Student: Which surface of the target does this antibody Fv cover? Here are the sequences.

Target, a quinol monooxygenase from Actinomycetes: MATIVSATWIAIEGHEGTVAESLQSLVEATHAEPGNLVYEVYVDDAEPRVFRIFEKYVDDDAFQAHIDSPHFSEYGTLGAIPHLEGRERRTFRAL

Starting binder: VH: EVQLVESGGGLVQPGRSLRLSCAASGFTFSENPMHWVRQAPGKGLEWVSGIGASGKRIDYADSVKGRFTISRDNAKNSLYLQMNSLRAEDTALYYCAKPSFEKGPPPSITFYWGQGTLVTVSS VL: DIQMTQSPSSLSASVGDRVTITCRASQSVDNDLNWFQHKPGKAPKLLIYGASTLQSGVPSRFSGSGSGTDFTLTISSLQPEDFATYYCQQYFNFLRLTFGQGTKLEIK

Here is the predicted structure of the unmutated complex.
Amino acid sequence: MATIVSATWIAIEGHEGTVAESLQSLVEATHAEPGNLVYEVYVDDAEPRVFRIFEKYVDDDAFQAHIDSPHFSEYGTLGAIPHLEGRERRTFRAL
Amino acid sequence: EVQLVESGGGLVQPGRSLRLSCAASGFTFSENPMHWVRQAPGKGLEWVSGIGASGKRIDYADSVKGRFTISRDNAKNSLYLQMNSLRAEDTALYYCAKPSFEKGPPPSITFYWGQGTLVTVSS
Amino acid sequence: DIQMTQSPSSLSASVGDRVTITCRASQSVDNDLNWFQHKPGKAPKLLIYGASTLQSGVPSRFSGSGSGTDFTLTISSLQPEDFATYYCQQYFNFLRLTFGQGTKLEIK
């Protein structure tokens, strides 16, 4: 039962580069997780402060393991999140 | 040291307007989202409005949308709340609040609060 | 928007009692959950941040637990100064600062 996540991170104006660097590191580290199936980050063409994150995990426990990981702490929580002024996250199940 | 000082509260009649100010110091104001939170007598804390660091992202509680306008002046390190068409239920202590990132463990976002400014809406 | 539901809305307890207050979020807020104590005429006082981290200067009888959607504040041995209203609070999306409706703790 796959867990699908769609997230949006909105950087503080002028902090886009810092958020992008942290996300690039987070992408690389997340691909090494045994339970991660997809982790892709996109930048909005019209709004360079807006990052869209598409994620897929084998189950809810695998998603929780991602959130609890050292690399999420380093690159997400400590690296990017202090530089955000917007964050949305929704979870889905495959039809 | 982070300081948030609210002012501009007072006694006003229903239907009138009032403008609240919050003077900020001890942090980089222009890089911080800011908020107004109120507490009516005998009631819980209610978020009123928030504004992003640059002033571009703004949101309001349904109870005040269309009547209140949040704004900021980053050159003056000041946050404002323009309150129009005031009602008796707007009577409250109004706080200015800012987020603060805490490294943890676990990392989280906490808040600094001012002491509040009292608005009383009464005939 | 993320809704926060506290339970109970009020409770009566005696000095020395163990008290548990719960908070449920309508969607996961990870560990981004704070607990505040509020007494009339004073600014809210931070007790717990990051769901479980005790703020400096707060007595160790206070503790927090939980993650995701379900959170608990515990007072292990209630003291006279602990009679107050308690709020959970989240800020996951950086725009709305959302509080639970509060739990009023009164002396029995």

Tutor: It covers the target's E85–R89 strand, a largely hydrophobic stretch from T77 to L84, and a patch around I10 and E13. Numbering is sequential along each chain, and binder residues carry VH or VL. All structures and outcomes are computed rather than measured, by comparing predicted interfaces. Each mutant is built on and judged against the template, the best design so far.

Student: What does VH R57Y + VH P99L + VL F92Y + VL F94Y do?

Tutor: VH R57 contacts I10 and E85, VL F92 contacts R87 and R89, and VL F94 lies along L84–R87. VH P99 has no steady partner. The mutant ranks far lower, with no reliable pose, so no single substitution can be blamed.

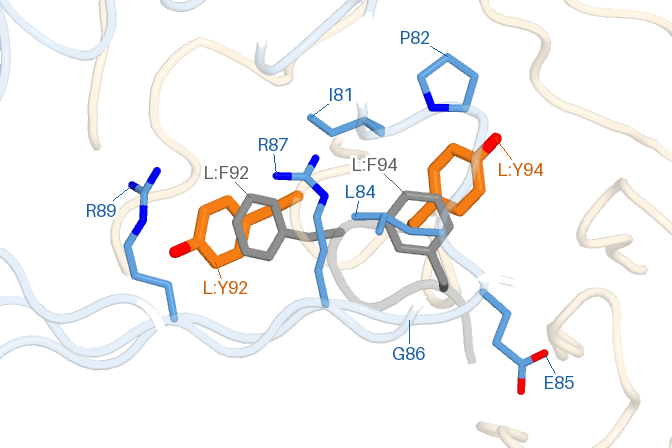
VL F94Y + VL F92Y near L84–R87 and R89, with old side chains gray, new ones orange and target residues blue. Dashes in these pictures mark polar contacts in a single prediction; the text goes by what most predictions agree on, which may be fewer bonds.

Student: And VH G52Y + VL D30E + VL F92L + VL F94R?

Tutor: VH G52 grazes E85, VL D30 forms a salt bridge with R89, and both phenylalanines cover the strand. The predicted effect is strongly negative and the placement uncertain. Lost aromatic packing or crowding at VH 52 could contribute.

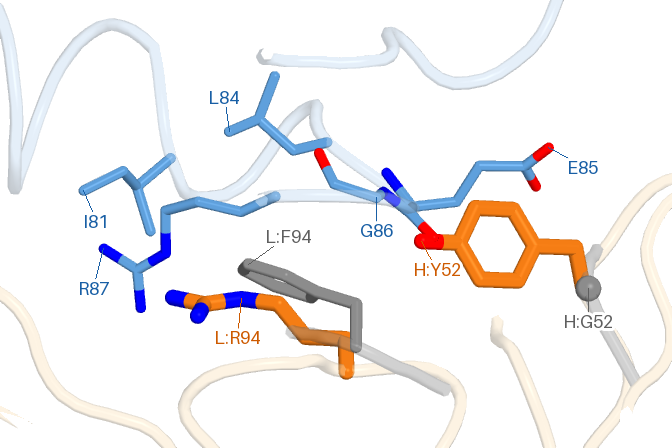
VL F94R + VH G52Y, overlaid near I81 and L84–R87.

Student: What about VH E31R + VH K56S + VL D32N + VL F94P?

Tutor: VH E31 brushes I12 and H15, VH K56 pairs with E13, VL D32 pairs with R87, and VL F94 covers the strand. This mutant far outperforms the start in silico and becomes the template. The pose shifts and both salt bridges go, but VL P94 nestles against I81 and L84, VL N32 against I81, VL D30 against I67 and VH P33 against I12. Better hydrophobic coverage may explain the joint gain.

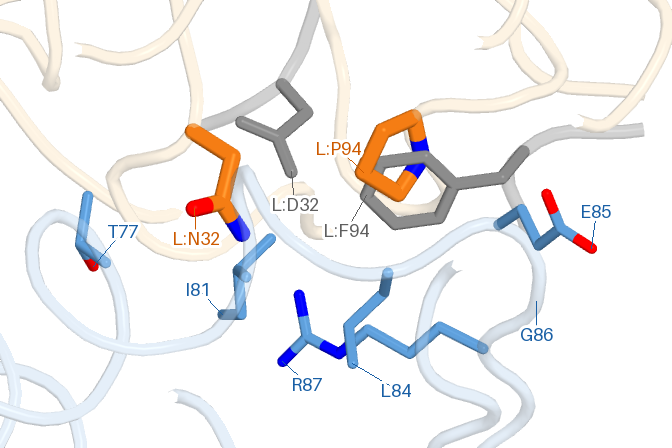
VL F94P + VL D32N near I81, L84 and R87.

Student: How does VH G52R + VL N93E fare?

Tutor: VH G52 skims E85, while VL N93 rests on G86 and R87. The pair ranks far lower, without a dependable pose. Arginine may not fit where glycine sits.

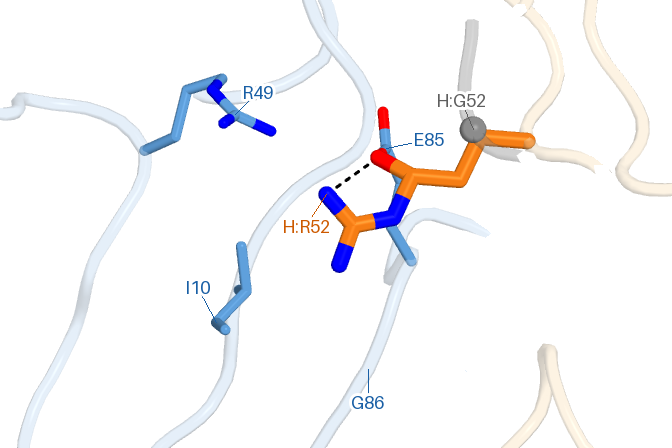
VH G52R near I10, R49 and E85.

Student: And VH P99L + VH P106S?

Tutor: Neither proline steadily touches the target. The predicted effect is positive, making this the template. The replacements make no steady contact either, but VH R31 gains a hydrogen bond to the G14 backbone, and VL N32 one to T77. Removing the prolines may let CDR-H3 settle differently.

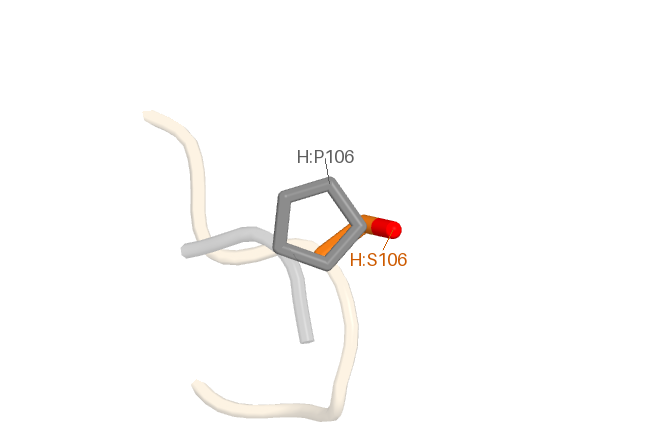
VH P106S, with no target residue close enough to draw.

Student: What happens with VL V29I + VL L97W?

Tutor: Both original residues lack steady target contacts. The mutant underperforms heavily in silico. Neither replacement engages the target, yet VL N32 loses its hold on T77 and I81, suggesting that added bulk displaces neighbouring loops.

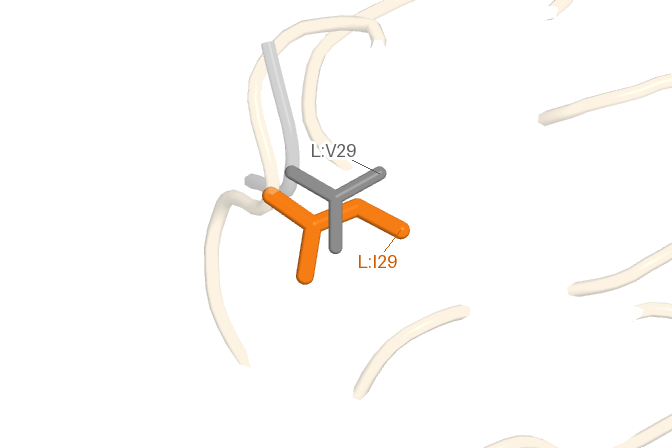
VL V29I, with no target residue close enough to draw.

Student: And VH P107L + VL L97W?

Tutor: Again, neither has a steady partner. This one ranks lower. VH L107 only grazes L78, and the bond from VL N32 to T77 disappears, as in the other tryptophan mutant. That makes VL L97W a suspect, though it never appears alone.

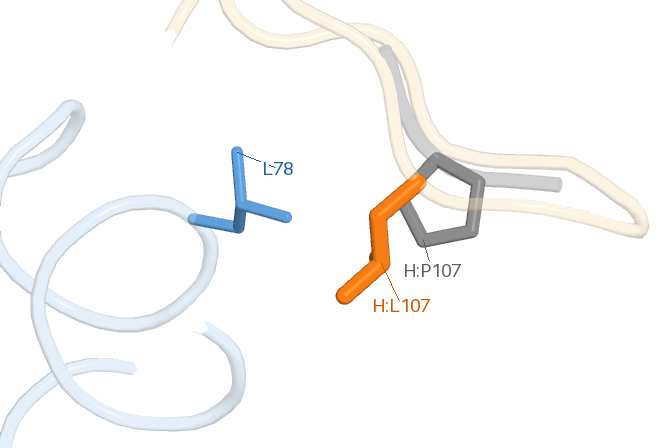
VH P107L near L78.

Student: What about VL S28V + VL N32S?

Tutor: VL S28 brushes R89, while VL N32 hydrogen-bonds to T77 and R87 and leans on I81. The predicted effect is negative. Although VL Y91 gains a bond to the T77 backbone, VL S32 only skims those three partners, probably because serine is shorter.

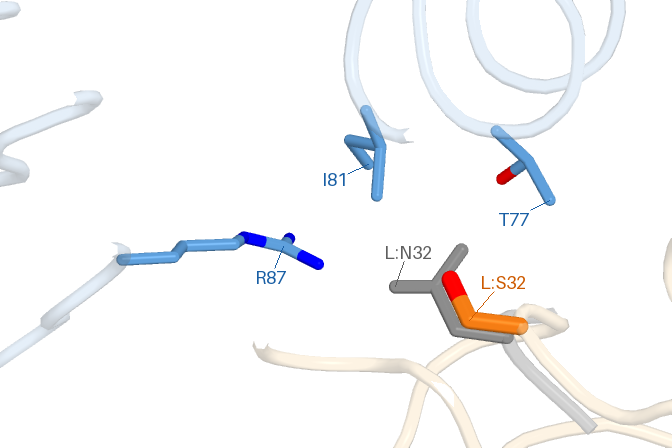
VL N32S near T77, I81 and R87.

Student: And VL N31G + VL T53S + VL Y91D?

Tutor: VL N31 rests on T77 and VL Y91 on I81, while VL T53 has no steady contact. The mutant ranks higher and becomes the template. VL G31 merely grazes T77, VL S53 brushes L78, and VL D91 has no steady partner. Contacts are mostly lost, so they don't explain the gain.

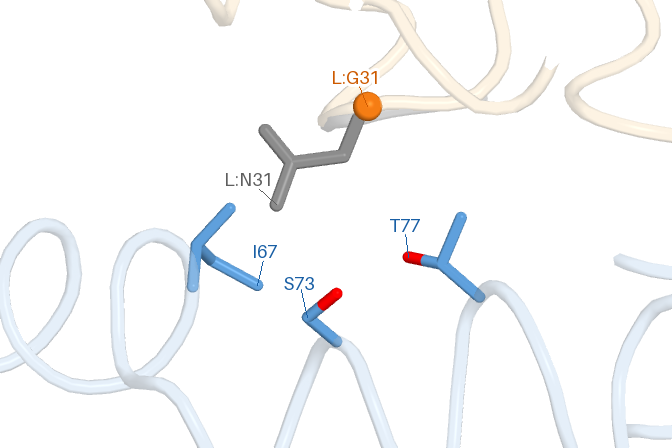
VL N31G near I67, S73 and T77.

Student: What does VH R31I + VL D30Y + VL F92L do?

Tutor: VH R31 and VL F92 hydrogen-bond through their backbones to H15 and R87, respectively. VL D30 bridges R87 and R89 while touching I67 and F72. The mutant ranks far lower. It sits differently, with VL Y30 on D68 and VL L92 on P70, plausibly because the arginine pair loses its acidic and aromatic partners.

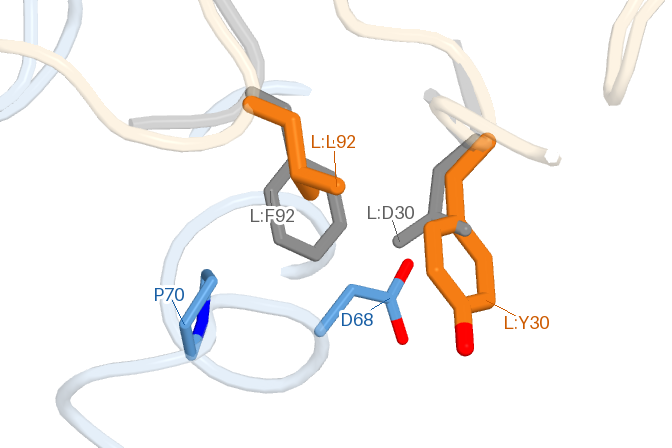
VL D30Y + VL F92L near D68 and P70, with the earlier binder overlaid.

Student: And VL D91E + VL L95Y?

Tutor: VL D91 has no steady partner, and VL L95 lies against E85. The predicted effect is strongly negative. VL Y95 keeps E85, but VL N93 loses its packing against G86 and R87. The larger side chains may distort CDR-L3.

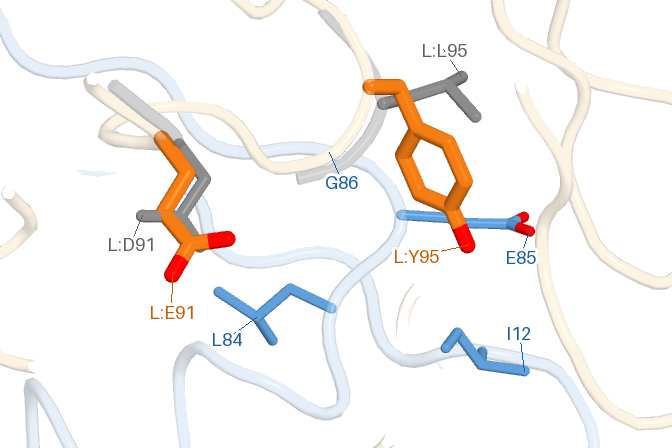
VL L95Y + VL D91E near I12 and L84–G86.

Student: How about VH R31T + VH F101I + VL D30Y?

Tutor: VH R31 bonds to H15, VH F101 covers L78 and P82, and VL D30 holds the arginine pair. In silico it underperforms by a wide margin, with no trustworthy pose. Losing the aspartate's charge is one plausible cause.

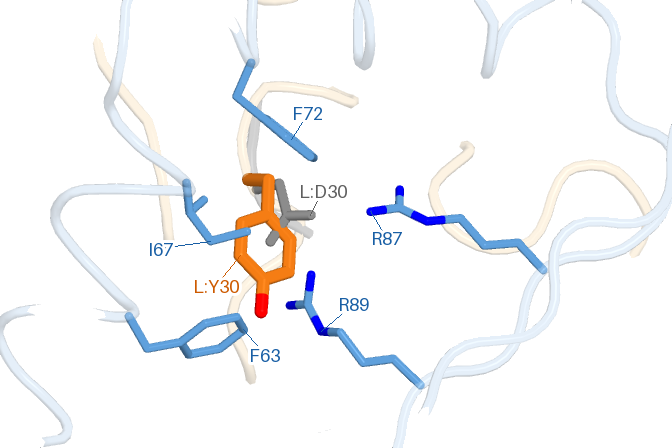
VL D30Y, overlaid near I67, F72, R87 and R89.

Student: And VH P33Y + VL D30Q + VL F92E?

Tutor: VH P33 sits on I12, while VL D30 and VL F92 share R87 and R89. The mutant ranks far lower, and its placement is unresolved. An acid at VL 92 apparently cannot make up for the combined losses.

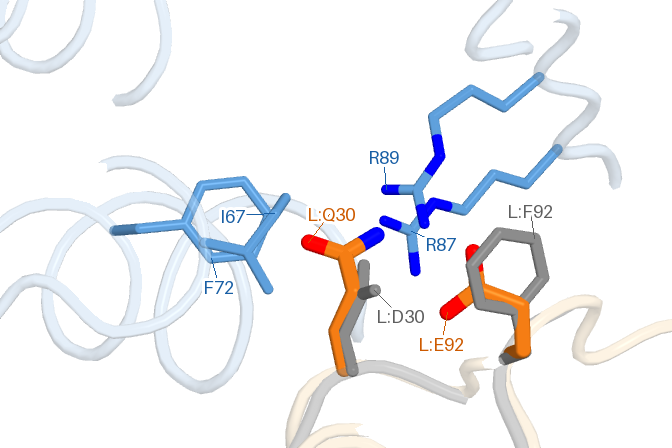
VL D30Q + VL F92E, overlaid near R87 and R89.

Student: What of VH G52H + VH S54D + VL D30Q + VL P94F?

Tutor: VH G52 and VH S54 skim E85 and E13, VL D30 pairs with the arginines, and VL P94 meets I81 and L84. The predicted effect is strongly negative, with no clear pose. Crowding, repulsion from E13 and lost salt bridges are all candidates.

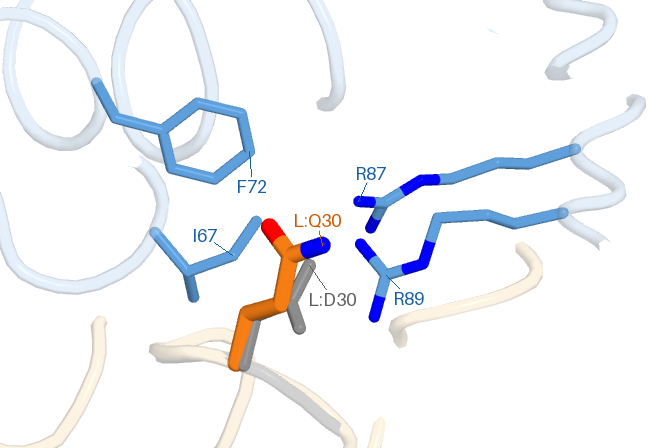
VL D30Q, overlaid near I67, F72, R87 and R89.

Student: And VH A53V + VH R57D + VL N32D?

Tutor: VH A53 and VH R57 both hydrogen-bond with E85, while VL N32 now only brushes T77, I81 and R87. This ranks far lower and cannot be placed reliably. An aspartate at VH 57 would probably repel E85.

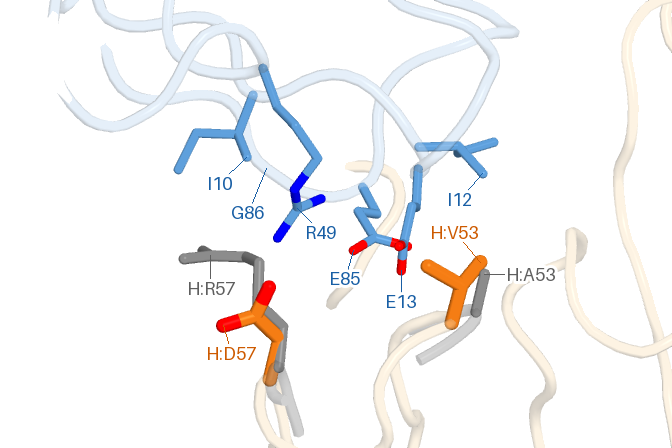
VH R57D + VH A53V, overlaid near I10, R49 and E85.

Student: What about VH S56P + VH R57K + VH F101Y + VL F92E?

Tutor: VH S56 grazes R49, VH R57 holds I10 and E85, VH F101 covers L78 and P82, and VL F92 covers both arginines. The mutant greatly underperforms in silico. VL E92 gains a salt bridge to R87 but leaves R89, VH Y101 trades L78 for H83, and VH K57 scarcely reaches its partners. Charge alone seems a poor replacement for shape.

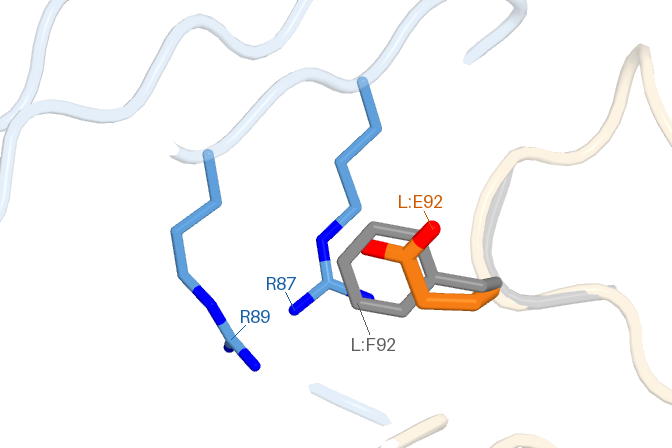
VL F92E near R87 and R89.

Student: And VH R31E + VL N32D + VL P94F?

Tutor: VH R31 bonds to H15, VL N32 skims T77, I81 and R87, and VL P94 meets I81 and L84. Restoring these starting residues has a strongly negative predicted effect. VL D32 regains its R87 salt bridge, but packing is lost between VL 94 and I81, VH P33 and I12, and VL D30 and F72. That hydrophobic fit probably matters more.

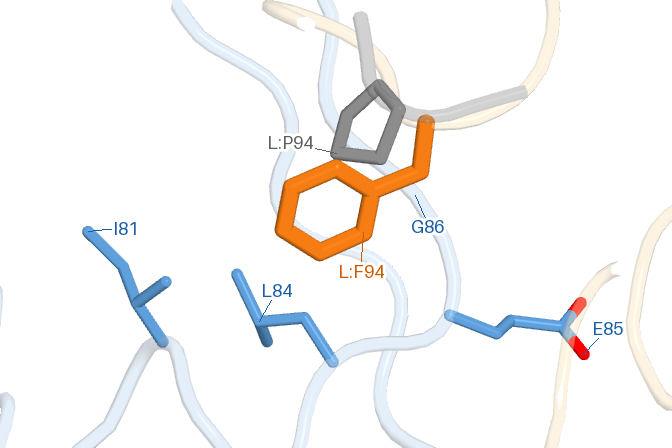
VL P94F near I81 and L84–G86, with the earlier binder overlaid.

Student: How does VH S56G + VL N32L + VL N93R fare?

Tutor: VH S56 brushes R49, VL N32 skims T77, I81 and R87, and VL N93 rests on G86 and R87. It ranks far lower. VL L32 settles on T77 and I81, and VL R93 bonds to the R87 backbone, but VL F92 loses its R87 hydrogen bond and VL P94 leaves I81. The new contacts seem to displace better ones.

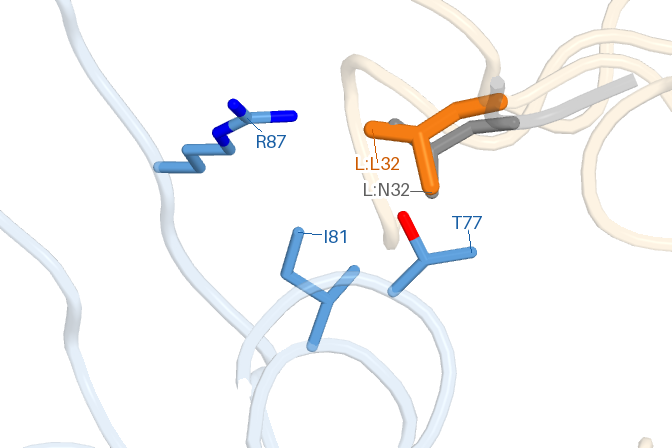
VL N32L near T77, I81 and R87.

Student: Which design ranks highest overall?

Tutor: The current template, which far outperforms the start in silico. It carries E31R + K56S + P99L + P106S in VH and N31G + D32N + T53S + Y91D + F94P in VL.

Its sequence: VH: EVQLVESGGGLVQPGRSLRLSCAASGFTFSRNPMHWVRQAPGKGLEWVSGIGASGSRIDYADSVKGRFTISRDNAKNSLYLQMNSLRAEDTALYYCAKLSFEKGPSPSITFYWGQGTLVTVSS VL: DIQMTQSPSSLSASVGDRVTITCRASQSVDGNLNWFQHKPGKAPKLLIYGASSLQSGVPSRFSGSGSGTDFTLTISSLQPEDFATYYCQQDFNPLRLTFGQGTKLEIK

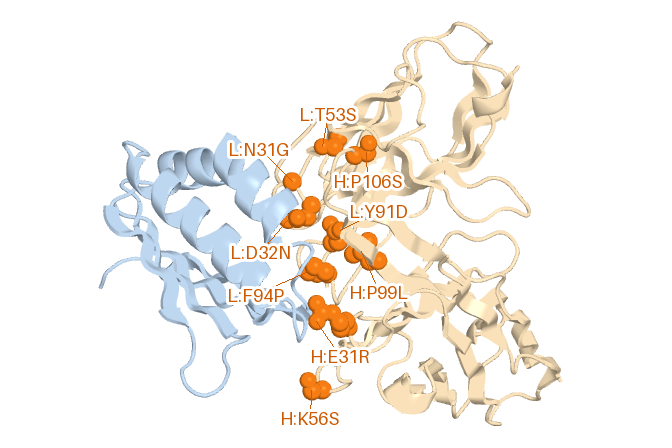
The final complex, with the target pale blue, the binder pale orange and side chains that differ from the start as orange spheres.

Student: So what does this target want from a binder?

Tutor: The substitutions come in groups, so individual preferences are inferred. The predictions favor an aspartate at VL 30 and a phenylalanine at VL 92 against R87 and R89. Around E85, they favor arginine at VH 57, small residues at VH 52 and VH 53, and leucine at VL 95, with VL N93 resting on G86 and R87. They also favor nonpolar cover from VL P94 on I81 and L84, VH F101 on L78 and P82, and VH P33 on I12. They disfavor extra bulk at VH 52 or VL 97, removing the VL 30 charge, and gaining a salt bridge at the cost of this packing.